Reshaping a nanobody against a Bacteroidota DUF4625 protein

The surface this nanobody covers is a stretch of beta strands and an adjoining polar loop on a DUF4625 domain-containing protein from Bacteroidota. The strands display arginines, histidines, glutamates and an isoleucine. All structures and binding effects described here are computer predictions, not bench measurements.

Target sequence, possibly one domain of the protein: MKKIAPFFLLLLANMYCSKNNGSSDDRVAPAITLSSPAQGQTFAGNQVVAITGTITDAEKIAEVHIHISNTDNGSLLVDIHRYPGTGNYALNETFTIPGNGTYRIQVIAKDNSANEGRTTVSISSN

Starting nanobody: QVKLEESGGGSVQTGGSLRLTCAASGRTGSIYYMGWFRQAPGKEREFVSGIDVYDGFTGYADSVKGRFTISRDNAKNTVDLQMNSLKPEDTAIYYCAAATDWGGLNSLEKYGYWGQGTQVTVSS

Numbering runs sequentially along each chain, not by an antibody scheme. At the start, the binder's CDR2 residues D52 and D55 form salt bridges with target R104, while Y54 and F57 lie against target R118 and T71, respectively. In CDR3, W102 rests on the strands, and L105 and N106 meet the loop. Framework residues Y60 and K65 hold target D72. Swaps are always in the binder, and each variant is compared with the incumbent, the best design so far.

1. D52Q replaces a CDR2 aspartate that forms salt bridges with target R104 and R118 and a hydrogen bond with Q106. The variant is expected to be a weaker binder. It cannot be placed reliably on the target, so its contacts are unknown. Losing a negative charge beside the arginines plausibly hurts in this background, and the starting design stays.

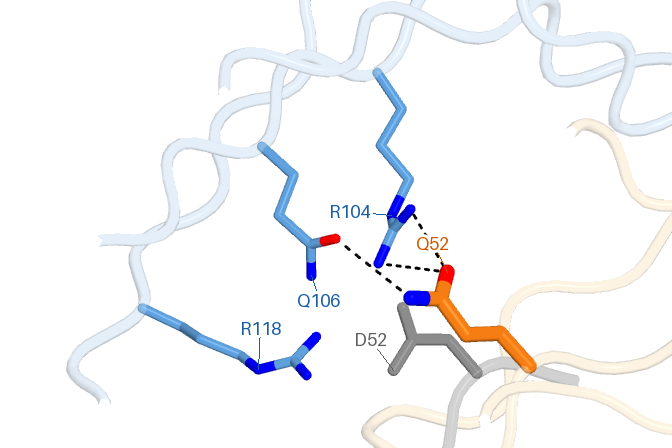
D52Q beside target R104, Q106 and R118, with the old side chain gray, the new one orange and target residues blue. Dashes in these pictures mark polar contacts in a single prediction; the description keeps to bonds found in a majority of the models.

2. D52I/G59Y/G103S/N106Y changes that same aspartate, a CDR2 glycine skimming target T71 through G74, a CDR3 glycine grazing L76, and an asparagine hydrogen-bonded to S75. A much weaker binder is expected, and no dependable pose emerges. Isoleucine cannot pair with arginine, and tyrosine at 59 may crowd the loop, but the blame cannot be apportioned.

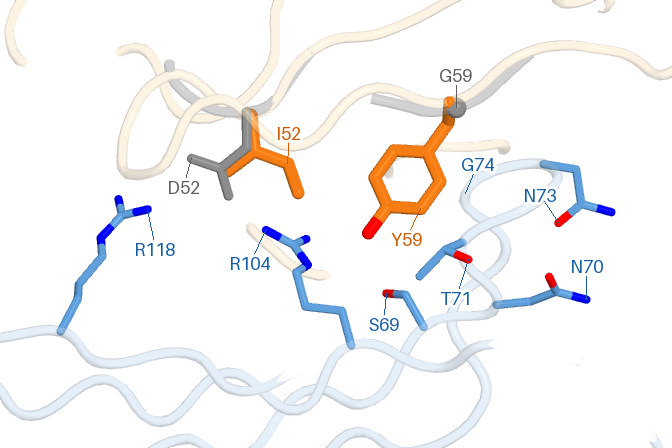
G59Y and D52I laid onto the earlier design's pose, near target T71, N73, G74, R104 and R118.

3. Y32E swaps a CDR1 tyrosine that only brushes target K110, E116 and R118. This one is expected to be a stronger binder and becomes the incumbent. E32 forms a salt bridge with R118, which apparently outweighs both the nearby negative charge of target E116 and the loss of binder D55's hydrogen bond to Q106.

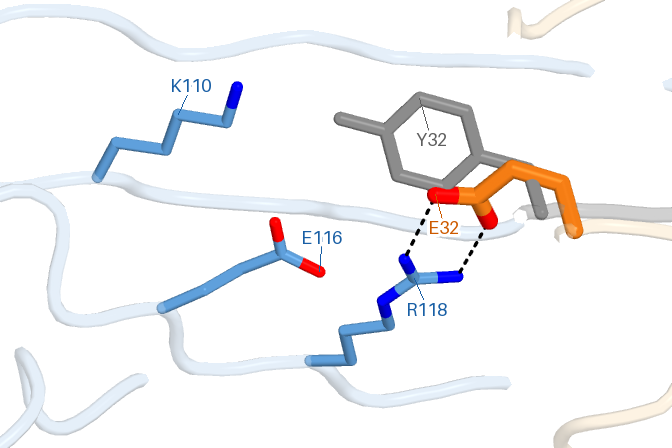
Y32E with target K110, E116 and R118.

4. F57R replaces the CDR2 ring lying across target S69, N70, T71, G74 and R104. The expectation is a far weaker binder, with no trustworthy placement. Putting a positive charge next to R104 is a likely cause. The incumbent stands.

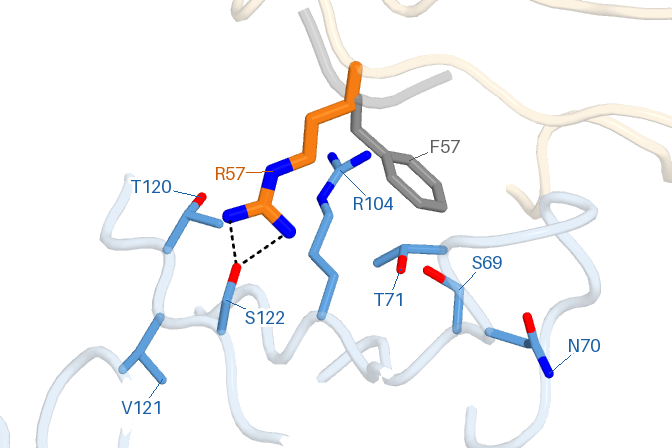
F57R near target S69, N70, T71 and R104.

5. W102S shrinks the CDR3 tryptophan that rests on target H67 and I108. The variant is expected to bind more weakly and is dropped. Serine makes only glancing contact with H67, Q106 and I108, and binder F57 loses touch with N70. A small hydroxyl side chain probably leaves too much of the strand surface uncovered.

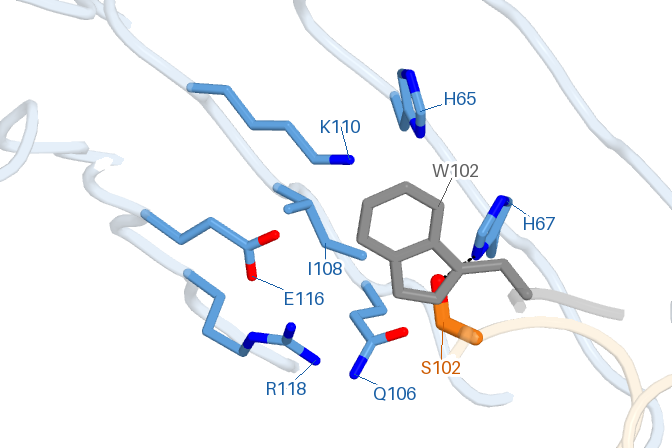
W102S over target H67, Q106 and I108.

6. F57M again replaces the phenylalanine spanning target S69, N70, T71, G74 and R104. A much stronger binder is expected, and it takes over as incumbent. Methionine keeps S69, T71 and R104, while binder D55 now nestles against R104 as well. A flexible, uncharged chain may let this group of residues settle together, though the contacts hardly explain so large a gain.

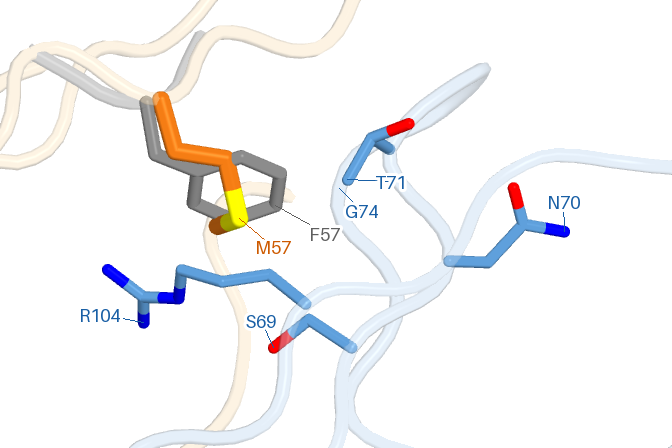
F57M with target S69, N70, T71, G74 and R104.

7. W102Y exchanges the tryptophan, now leaning on target H67, for another aromatic. It is expected to be about as strong a binder as the incumbent, which stays. Tyrosine covers H67, I108 and R118 and hydrogen-bonds to E116 and R118. Either ring seems able to cover this patch, and the added hydrogen bonds bring no evident advantage.

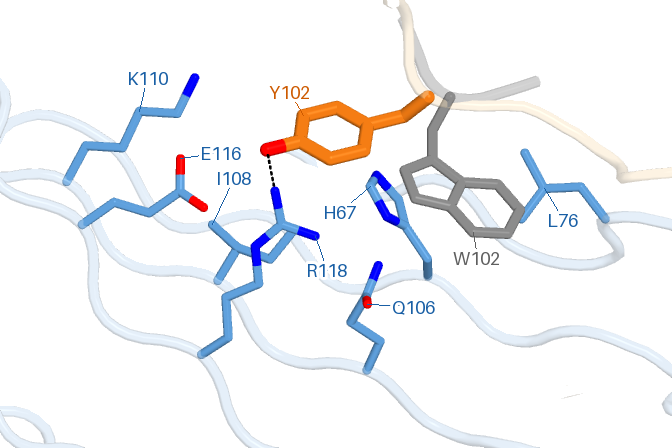
W102Y among target H67, I108, E116 and R118.

8. Y33N/D52Q/M57F/N106M changes a CDR1 tyrosine with no lasting target contact, the aspartate paired with target R104, the methionine on S69, T71 and R104, and the asparagine bonded to S75. The combination is expected to be a stronger binder, and the whole set is carried forward. N33 stays off the target, Q52 hydrogen-bonds to R104 and Q106, F57 adds G74 to methionine's contacts, and M106 lies against N73 and S75. Elsewhere, binder Y60 moves its backbone hydrogen bond from D72 to N73 and K65 gains a salt bridge with D72, while W102 leaves H67 and D55 sits less snugly on R104. No single swap can take the credit. D52Q hurt in variant 1, so perhaps E32 pairing with R118 makes the aspartate dispensable, or the other swaps compensate.

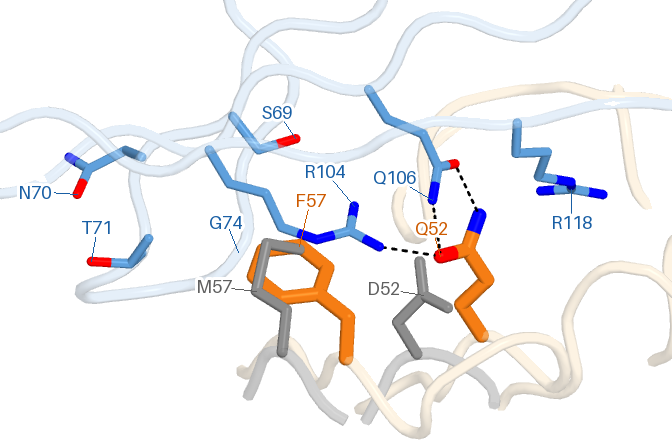
M57F and D52Q with target S69, T71, G74, R104 and Q106.

9. G103H adds a ring to the CDR3 glycine that grazes target H67 and L76. The result is expected to be a far weaker binder and is not kept. Histidine itself only brushes L76, but the interface shifts around it. Binder Y60 returns from N73 to D72, K65 loses its salt bridge, W102 trades E63 for H67, and L105 gains a backbone hydrogen bond to G74. The added bulk may push the nanobody out of its preferred seating.

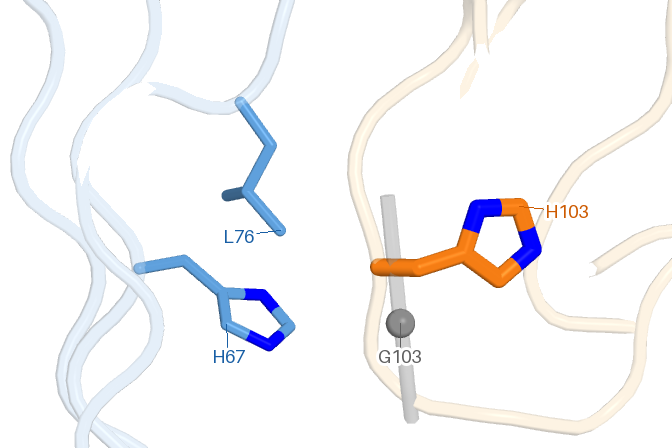
G103H next to target H67 and L76.

10. E32Y/Q52D/F57E/S107T alters the glutamate paired with target R118, the glutamine bonded to R104 and Q106, the ring on S69, T71, G74 and R104, and a CDR3 serine with no stable contact. Expected binding is much weaker, and the pose is uncertain. Undoing the helpful Y32E and putting a charge in place of the ring are both plausible causes, though neither is isolated here.

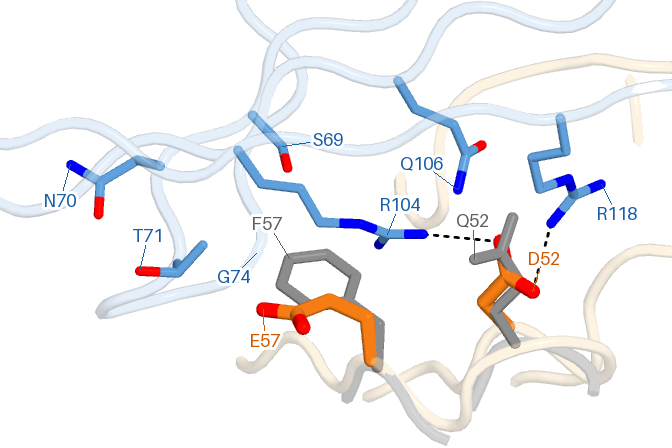
F57E and Q52D near target S69, T71, R104, Q106 and R118.

11. G103S revisits the glycine lightly touching target H67 and L76. The variant is expected to be neither a stronger nor a weaker binder, so glycine stays. Serine makes the same faint contacts. Taken with variant 9, this suggests room for a small side chain, with little to gain from one.

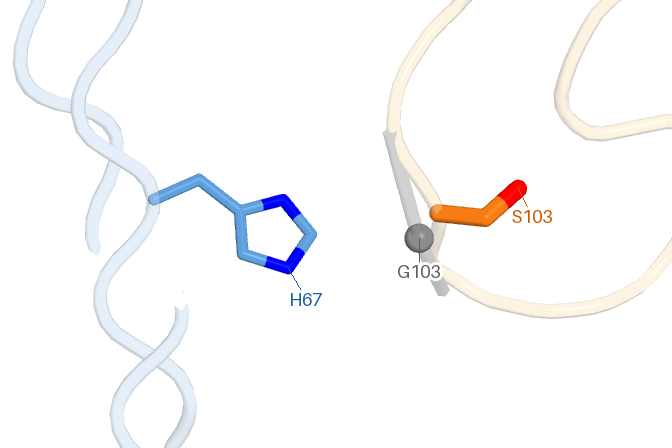
G103S beside target H67.

12. G59R puts a long, charged side chain on the CDR2 glycine that skims target N73 and G74. A far weaker binder is expected, with no credible pose. The loop probably passes too close to leave room, which would also fit the result with G59Y in variant 2.

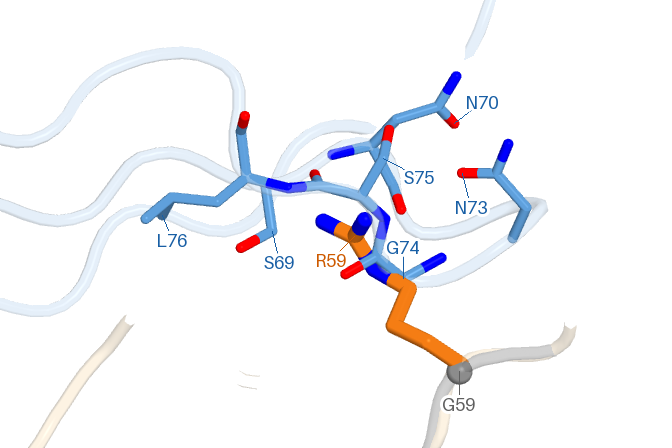
G59R laid onto the earlier design's pose, beside target N73, G74, S75 and L76.

13. G29Q/Y54D/F57G/G59P changes a CDR1 glycine with no persistent contact, the tyrosine against target R118, the ring spanning S69, T71, G74 and R104, and the glycine by N73 and G74. This variant is expected to be a much weaker binder, and its position is unresolved. Stripping aromatic surface from CDR2 and constraining its backbone with proline could each contribute. None of it is kept.

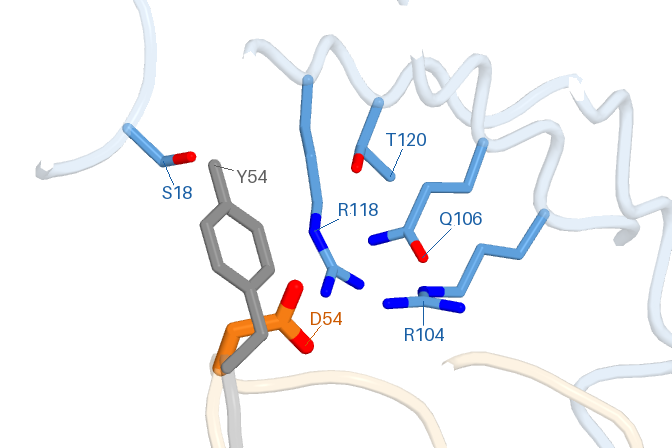
Y54D laid onto the earlier design's pose, near target R104, Q106, R118 and T120.

14. F57M repeats the swap of variant 6 in the current incumbent, where the ring covers target S69, T71, G74 and R104. Here a far weaker binder is expected. Methionine gives up G74, binder Y60 loses its bond to N73, and K65 no longer lies against D72. W102 moves from E63 to H67, and L105 gains a backbone bond to G74. The shift resembles variant 9, suggesting that phenylalanine supports the seating reached in variant 8. The same swap can thus go either way, depending on its neighbors.

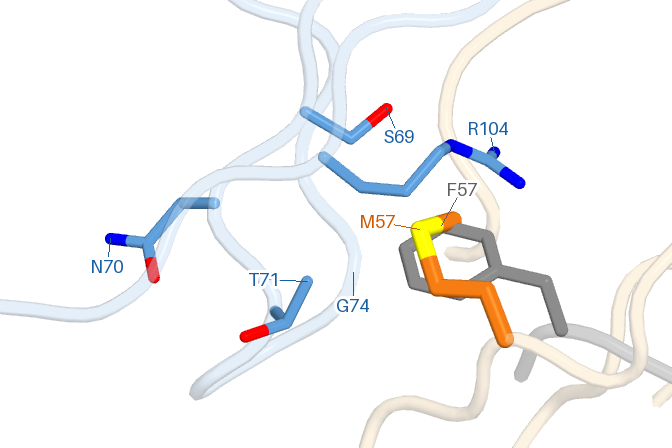
F57M against target S69, N70, T71, G74 and R104.

15. Y54F/F57R/G103D/L105I changes the tyrosine on target R118, the ring on S69, T71, G74 and R104, the glycine near H67 and L76, and a CDR3 leucine grazing G74. It is expected to be a much weaker binder and finds no reliable placement. F57R was damaging alone in variant 4, making it a reasonable suspect, but the other swaps may contribute.

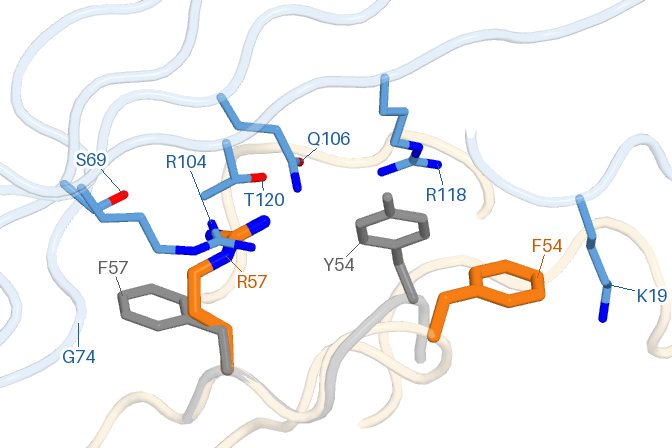
F57R and Y54F laid onto the earlier design's pose, near target S69, G74, R104 and R118.

The best design overall is variant 8, which differs from the start by Y32E/Y33N/D52Q/N106M. It is expected to be a much stronger binder than the starting nanobody, and its interface is modelled with confidence.

Final nanobody: QVKLEESGGGSVQTGGSLRLTCAASGRTGSIENMGWFRQAPGKEREFVSGIQVYDGFTGYADSVKGRFTISRDNAKNTVDLQMNSLKPEDTAIYYCAAATDWGGLMSLEKYGYWGQGTQVTVSS

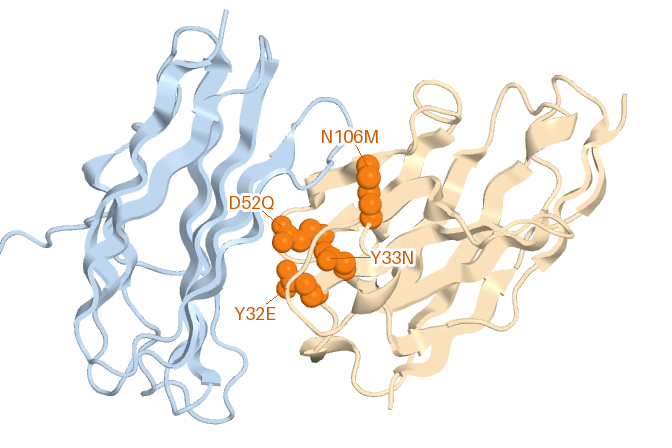
The final complex, with the target pale blue, the binder pale orange and side chains that differ from the start as orange spheres.

The predictions favor a binder that meets the target's arginines with acidic and polar groups: E32 on R118, D55 on R104, and Q52 bonding to R104 and Q106, although glutamine comes out ahead only alongside other swaps. Binder Y54 also lies against R118, but is never tested alone. Position 57 needs an uncharged, hydrophobic side chain over target S69, T71 and R104, with phenylalanine preferred in the final background. Position 102 favors a large aromatic over the strands around target I108. Along the target loop, binder Y60, K65 and M106 hold N73, D72 and S75. Keep glycine at 59 and a small residue at 103, avoid charge at 57 and a tiny side chain at 102, and recheck any swap once its neighbors have changed.